The target is the bacterial ribosomal processing cysteine protease Prp.

Target sequence: MITAEFNYGRNGVLKSFVFSGHDNSGPRGENVICAAASALALNFSQSVVKLLKLRLTGEIKEGLINLSTAEEAGAESAEGLRLLTASVRLGFTSINEKYGEVIKIIETIKD

Starting antibody Fv: VH: EVQLEESGGGLVTPGGSLRLSCAASGYSSLFTFYSWVRQTPEKRLEWVAFIKHDGSVKSYPDTVKGRFTISRDDAKNTLYLQMSSLQSEDTAMYYCTRGIGILHFYWGRGTTLTVSS VL: QAVVTQESALTTSPGETVTLTCRSSTGDITDDHDANWVQEKPDHLFTGLIGATYFRFAGVPVRFSGSLIGGKAALTITGAQTEDEAIYFCALFYNNRFVFGGGTKLTVL

Predicted structure:
């Protein structure tokens, strides 16, 4: 089961993102879905770092992407982060619309 | 967990050839890349080869271009460095590295190459 | 080819803040250079600290941070500890090429 966890601060800005269960060990059809979801998650992660120039901490390894913001984003970067977060979430929901709930999307607000 | 394990180092006379191997377990994505980096006896770090996950792009510094070839066998999850025309300046500890997009520095343990008469 | 220059040695004391710098001969270091910082401890123990200029790897103490300051890449250790005594290398990654600095030996007394 692929899981995408989005944890937000009270201002609606992403504080952490955990993406897991995306190895290619399953049936061929599930491998294609895992590859698509992983590409979205990796592109999102790289976009936050390279396009918004935000400090992140965490790890990227087989079956796990675990990223957190190291500092609170300034106002301009916060808007960009909201947009990139909405974009990757849209990608995951589009996969689910096509194939059923193959990605468990979890959104929480942390104090 | 991604682990990198180099092998194939040893003693070679000048002009000789040697192939290094790196077992690179774990998933390769379209954002994955690999490299070889060496540490000289003077403790300098020098990059010597780069390859994208699918082999579409390879690059080398001028110091080894034409003598070193990086390659990857996807079926075996193994990275190679084929070295030829070795000289004393190539003596170093050789490390393979793996990067995934925004993370560039997963390092192996290293394997030693000595080029001497 | 670019030459990457670092301080050869720095000395600090436990609890102090120290900043190591990394400069390129070809001009200012930008976010596109993906500055990386690697710690070397005895017996060739290399530990990645910072990637892509700002990204702190999991398990790396929060006292380590990466930044760009005045066209240089910087590694800042806020509240240095005795175990931070090591050699620190920066590397720039640009156009599928790495260029390493000469390393900074940090002594913590």
């Amino acid at each position: 089961m692929i899981t995408a966890e989005f944890n937000y601060g009270r201002n609606g800005v992403l504080k952490s993102f955990v993406f897991s269960g995306h190895d290619n060990s399953g049936p061929r059809g599930e491998n294609v879905i895992c590859a698509a979801a992983s590409a979205l998650a990796l592109n999102f992660s790289q976009s936050v770092v390279k396009l918004l120039k935000l400090r992140l901490t965490g790890e990227i390894k087989e079956g796990l992407i675990n990223l957190s913001t190291a500092e609170e984003a300034g106002a301009e970067s916060a808007e960009g982060l909201r947009l990139l977060t909405a974009s990757v979430r849209l990608g995951f929901t589009s996969i689910n619309e096509k194939y059923g709930e193959v990605i468990k999307i979890i959104e929480t607000i942390k104090d | 967990e991604v682990q990198l394990e180099e092998s194939g180092g040893g003693l070679v006379t000048p002009g000789g050839s040697l192939r290094l191997s790196c077992a690179a377990s774990g998933y390769s994505s379209l954002f994955t890349f690999y490299s070889w980096v060496r540490q000289t006896p003077e403790k300098r770090l020098e990059w010597v080869a780069f390859i994208k996950h699918d082999g579409s792009v390879k690059s080398y510094p001028d110091t080894v271009k034409g003598r070193f070839t990086i390659s990857r066998d996807d079926a075996k999850n193994t990275l190679y460095l084929q070295m030829s025309s070795l000289q004393s300046e190539d003596t170093a500890m050789y490390y393979c590295t793996r990067g995934i997009g925004i993370l560039h520095f997963y390092w192996g343990r290293g394997t030693t190459l000595t080029v001497s008469s | 080819q670019a030459v990457v220059t670092q301080e050869s040695a720095l000395t600090t004391s436990p609890g102090e803040t120290v900043t190591l710098t990394c400069r390129s001969s070809t001009g200012d270091i930008t976010d596109d250079h993906d500055a990386n910082w690697v710690q070397e401890k005895p017996d060739h123990l290399f530990t990645g600290l910072i990637g892509a200029t700002y990204f702190r790897f999991a398990g790396v103490p929060v006292r380590f941070s990466g930044s760009l300051i005045g066209g240089k890449a910087a590694l800042t250790i806020t509240g240095a500890q005795t175990e931070d005594e090591a050699i620190y290398f920066c590397a720039l990654f640009y156009n599928n090429r790495f260029v390493f600095g000469g390393g900074t030996k940090l002594t913590v007394l």

Every structure and outcome described here is a computed prediction, not a measurement.

The first candidate changes L:Asp34 to His (L: and H: mark the binder's light and heavy chains, each numbered sequentially). This CDR-L1 aspartate forms a salt bridge with target Lys50. When the substitution is modeled, the complex is strongly destabilized relative to the starting design, our baseline. No reliable binding arrangement emerges, so we can only infer that a bulky ring makes a poor partner for the lysine.

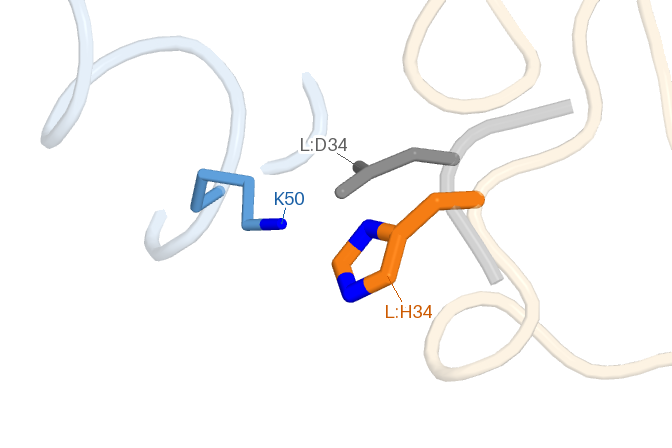
L:Asp34 to His beside target Lys50, overlaid on the baseline pose, with the old side chain gray, the new one orange and the target blue. Throughout, dashed lines are the polar contacts of just the one model drawn; the description keeps to bonds found in a majority of the models.

Next, H:Tyr27 to Ile replaces a CDR-H1 ring that rests against target Asn24. The predicted outcome is an essentially unchanged complex, and the baseline stays. Isoleucine only grazes target Asp23, Asn24 and Glu62, which suggests that the tyrosine's contact contributes little.

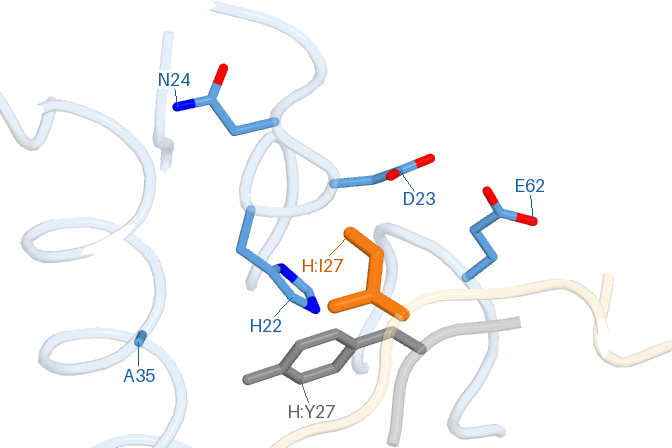
H:Tyr27 to Ile, with target His22, Asp23, Asn24, Ala35 and Glu62.

L:Asp34 to Asn returns to the aspartate paired with target Lys50. Predicted affinity increases, and this candidate becomes the baseline. Asparagine keeps the same partner through a hydrogen bond. It is nearly the size of aspartate, and a neutral amide may cost less to withdraw from water as the interface closes.

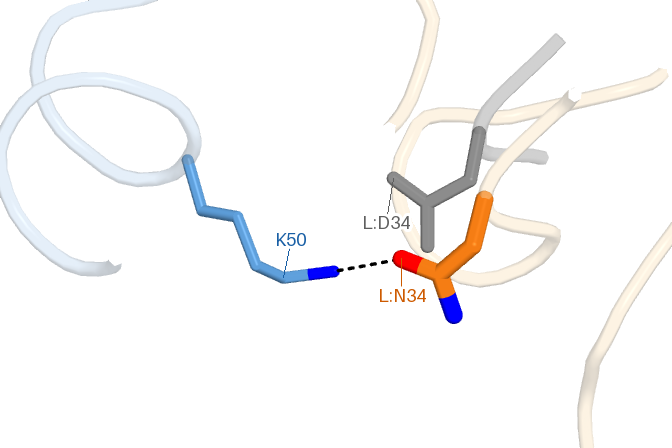
L:Asp34 to Asn, beside target Lys50.

A change is now made in CDR-L2: L:Phe55 to Asp, replacing a ring that lies against target Leu56, Thr57, Gly58 and Leu67. The outcome for predicted binding is a steep decline. The binder can no longer be placed with confidence. A small, charged group is probably ill suited to covering this partly hydrophobic strand surface.

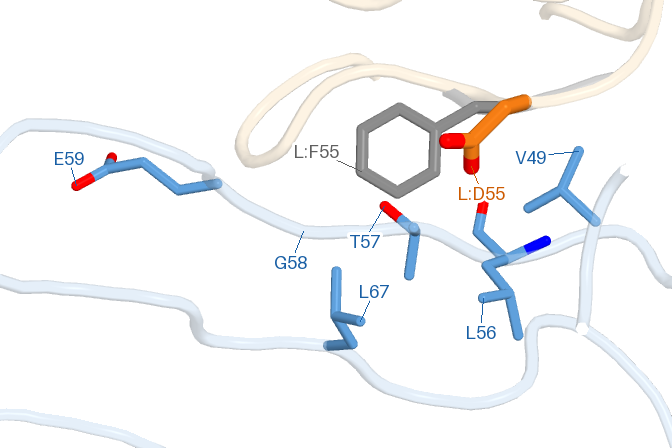
L:Phe55 to Asp, overlaid on the baseline pose, with target Val49, Leu56 through Glu59, and Leu67.

H:Leu30 to Met alters a CDR-H1 residue that has no consistent contact with the target. Judged against the baseline, it confers no real change in predicted binding and is not kept. Methionine just brushes target Ala35, apparently too lightly to matter.

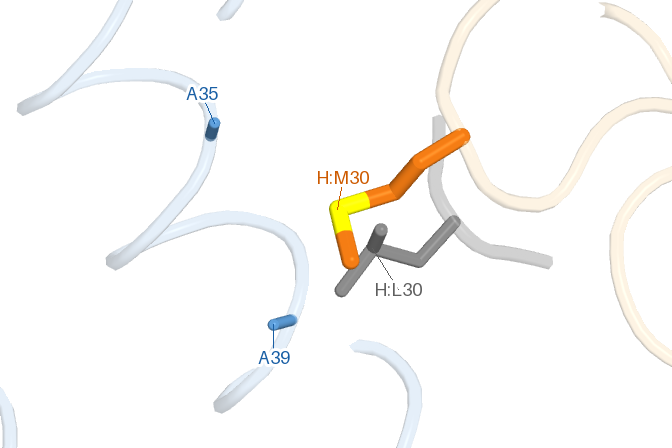
H:Leu30 to Met, near target Ala35 and Ala39.

L:Asp31 to Trp replaces a CDR-L1 residue that lies against target Lys53 and forms a salt bridge with it. Relative to the baseline, this candidate is expected to bind worse. Tryptophan leans on target Lys50 and Lys53, but the salt bridge is gone, and H:Leu103 loses contact with target Gln46. The added packing seems not to repay those losses.

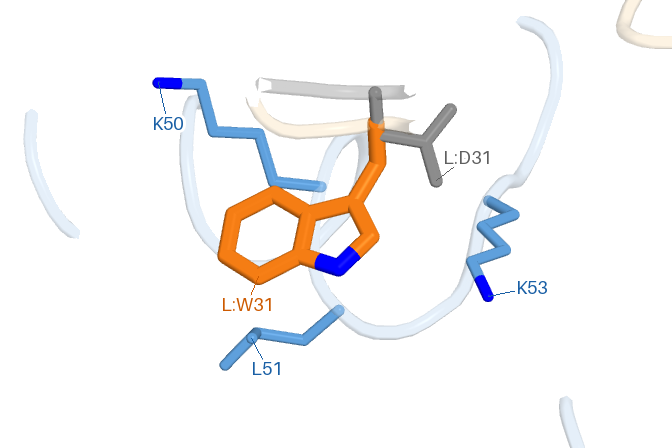
L:Asp31 to Trp, with target Lys50, Leu51 and Lys53.

In CDR-H1, H:Phe31 to Pro removes an aromatic ring from Ala39 and Leu42 on the target's helix. When this is modeled, the complex is largely unaffected, and the baseline stands. Proline still touches target Leu42, while neighboring H:Leu30 gains contacts with target Ser38 and Leu42. The loop may thus compensate for the missing ring.

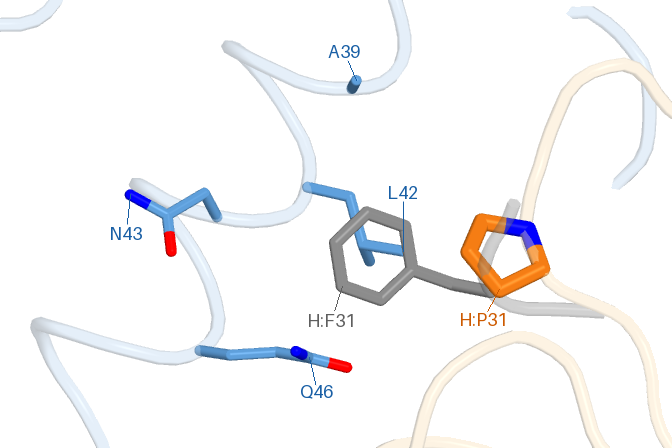
H:Phe31 to Pro, with target Ala39, Leu42, Asn43 and Gln46.

L:Asn34 to Gly changes the residue that now hydrogen bonds to target Lys50. With the baseline as reference, predicted affinity decreases sharply. Glycine makes no lasting contact with the target. Taken together, the variants here suggest a need for a compact polar side chain that can accept a hydrogen bond from the lysine.

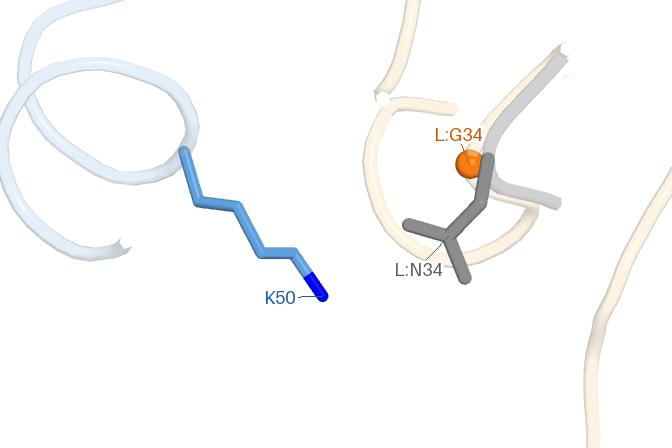
L:Asn34 to Gly, beside target Lys50.

L:Arg56 to Asn alters a CDR-L2 residue whose backbone pairs with those of target Leu56 and Gly58. It also rests against target Thr57 and makes a backbone hydrogen bond to it. The computed outcome for binding is a decline. Asparagine instead hydrogen bonds to target Arg55, which loses its contacts with L:Tyr54 and the framework residue L:Gly66. The new side chain probably shifts the loop, a reminder that backbone contacts can depend on side-chain identity.

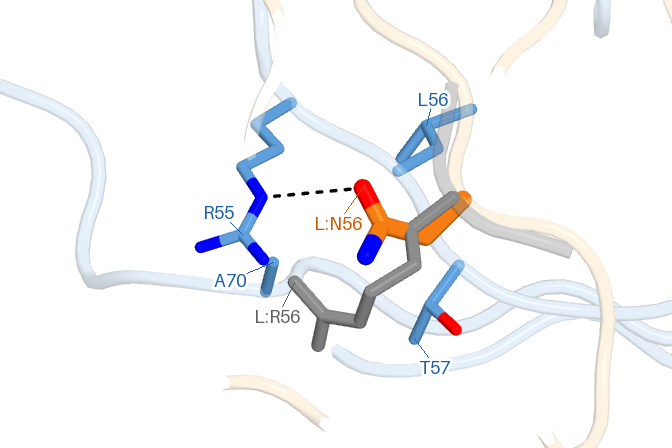
L:Arg56 to Asn, with target Arg55, Leu56, Thr57 and Ala70.

In CDR-H3, H:Ile102 to Pro replaces a residue that sits against target Gln46 and Lys50 and hydrogen bonds to that glutamine through its backbone. Judged against the baseline, it confers greatly diminished binding in the prediction. No dependable pose is found. Proline lacks a backbone NH and restricts loop shape, either of which could disrupt the hydrogen bond.

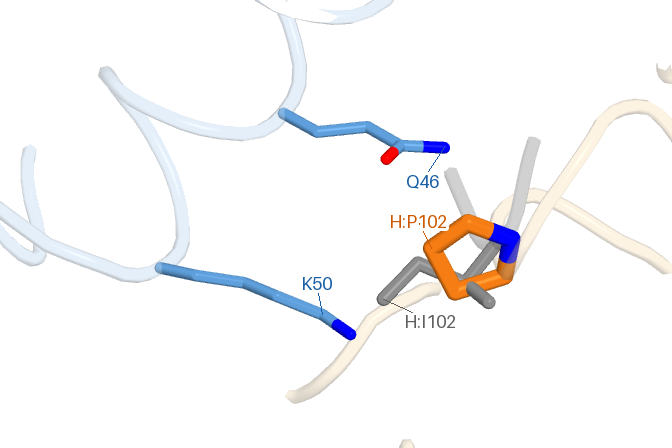
H:Ile102 to Pro, with target Gln46 and Lys50.

Next door, H:Leu103 to His changes a side chain nestled between the target's helix (Ser45, Gln46, Val49) and strand (Ile60). This candidate is predicted to bind far worse than the baseline. Histidine holds no stable contact, and H:Ile102 loses its hydrogen bond to target Gln46, although the backbone of H:Ser29 gains one to target Glu62. A flat, polar ring likely fits poorly in a site suited to an aliphatic group.

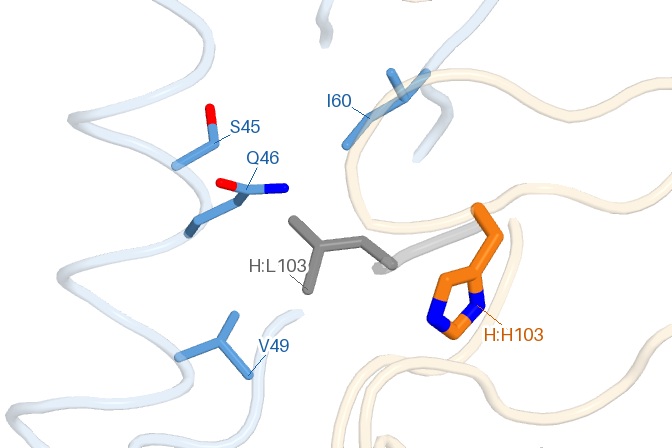
H:Leu103 to His, among target Ser45, Gln46, Val49 and Ile60.

L:Tyr54 to Glu exchanges a CDR-L2 ring that lies against target Val49, Lys53 and Arg55. When modeled, the complex is severely destabilized. Its geometry is too uncertain to read contacts from. An acid near two basic residues might look attractive, but the ring probably serves to cover the valine and the nonpolar stems of those long side chains.

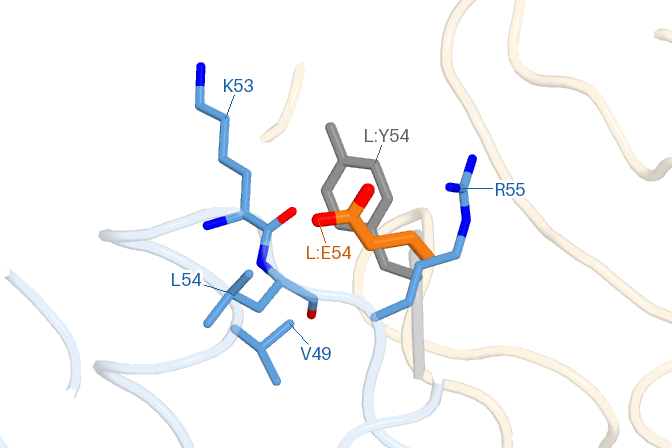
L:Tyr54 to Glu, overlaid on the baseline pose, with target Val49, Lys53, Leu54 and Arg55.

H:Leu103 to Lys revisits the leucine touching target Ser45, Gln46, Val49 and Ile60. The predicted outcome is a much less stable complex. The binder finds no well-defined placement. Burying a charge here would presumably be costly, and together with histidine, lysine points to a preference for a nonpolar side chain.

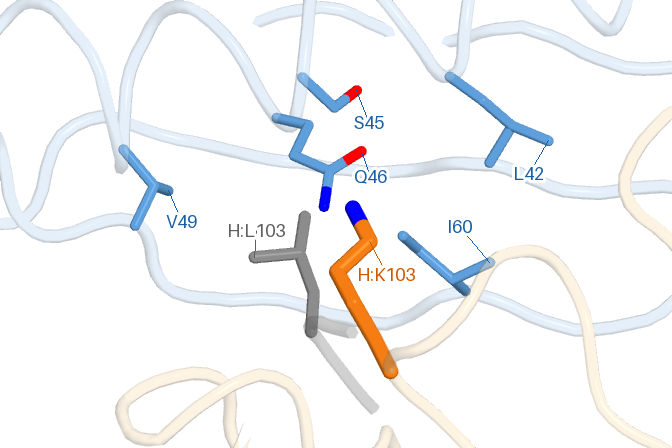
H:Leu103 to Lys, among target Leu42, Ser45, Gln46, Val49 and Ile60.

H:His104 to Gln alters a CDR-H3 residue that only skims target Gly58, Glu59 and Ile60. Computed affinity increases, and this candidate, which also carries L:Asn34, becomes the baseline. Glutamine hydrogen bonds to the backbone of target Ile60. Its flexible side chain can probably reach the strand at an angle that the ring cannot.

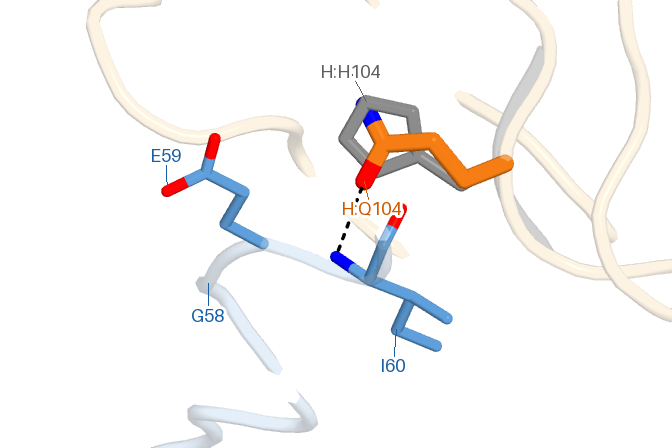
H:His104 to Gln, beside target Gly58, Glu59 and Ile60.

Another change is made in CDR-L2: L:Phe55 to Leu, where the ring now touches target Leu56, Thr57, Gly58, Ile60 and Leu67. The outcome for modeled binding is a decline. Leucine contacts target Val49, Leu56 and Thr57. Nearby, L:Tyr54 loses target Arg55, and L:Arg56 trades its packing and backbone bond with target Thr57 for a different hydrogen bond to it. H:Tyr106 gains packing against target Ile60 and Lys61. Hydrophobicity alone seems insufficient, and the ring's breadth likely matters too.

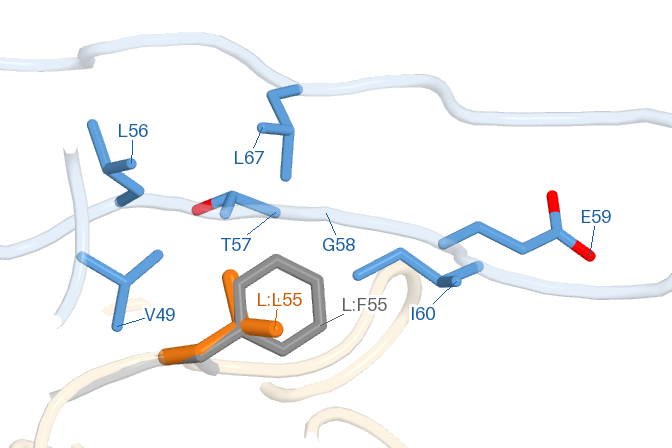
L:Phe55 to Leu, with target Val49, Leu56 through Ile60, and Leu67.

H:Gly101 to Leu adds a side chain where CDR-H3 lightly meets target Leu42 and Gln46. Judged against the baseline, it confers much weaker predicted binding. Leucine presses against both residues, and the backbone of L:Asp31 gains a hydrogen bond to target Lys50, but H:Ile102 loses its backbone bond to target Gln46. Glycine may permit a loop shape or close approach that this bond requires.

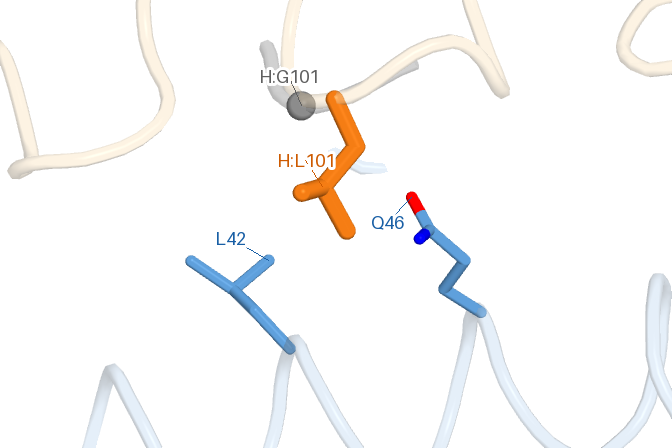
H:Gly101 to Leu, beside target Leu42 and Gln46.

The best design overall carries L:Asp34 to Asn and H:His104 to Gln. It is predicted to bind far better than the starting design, and its interface is modeled with confidence.

Final sequence: VH: EVQLEESGGGLVTPGGSLRLSCAASGYSSLFTFYSWVRQTPEKRLEWVAFIKHDGSVKSYPDTVKGRFTISRDDAKNTLYLQMSSLQSEDTAMYYCTRGIGILQFYWGRGTTLTVSS VL: QAVVTQESALTTSPGETVTLTCRSSTGDITDDHNANWVQEKPDHLFTGLIGATYFRFAGVPVRFSGSLIGGKAALTITGAQTEDEAIYFCALFYNNRFVFGGGTKLTVL

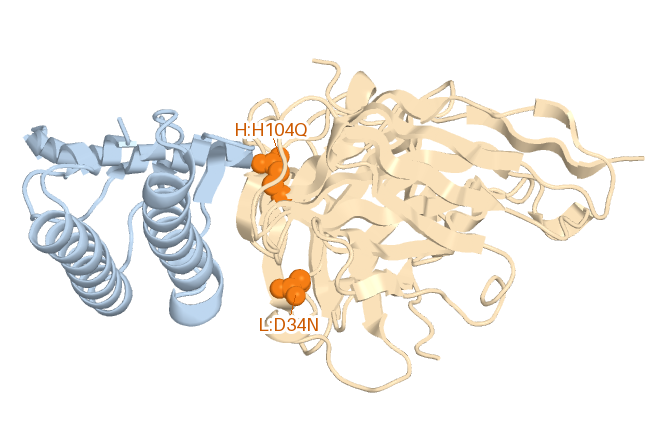
The whole final complex, with the target pale blue, the binder pale orange and the substituted side chains as orange spheres.

Against Prp, the predictions favor a binder that holds the helix and the adjacent strand together. In CDR-H3, that means a nonpolar H:Leu103 between target Val49 and Ile60, a tiny H:Gly101, and an H:Ile102 backbone free to bond with target Gln46. An amide at H:Gln104 joins H:Tyr106 in bonding to the backbone of target Ile60. In CDR-L2, they favor aromatic rings at L:Tyr54 and L:Phe55, with L:Arg56 and L:Ala58 pairing along the target's strand. CDR-L1 meets the lysines, with acidic L:Asp31 facing target Lys53, and the compact, neutral L:Asn34 facing target Lys50, which also forms a salt bridge with L:Asp32.

The predictions disfavor polar or charged replacements for the hydrophobic anchors, shrinking L:Phe55, putting rings in place of L:Asp31 or L:Asn34, and removing the latter's side chain. They also disfavor substitutions that disturb backbone hydrogen bonds, even when new packing is gained. The CDR-H1 positions tested tolerate their substitutions but show no predicted benefit.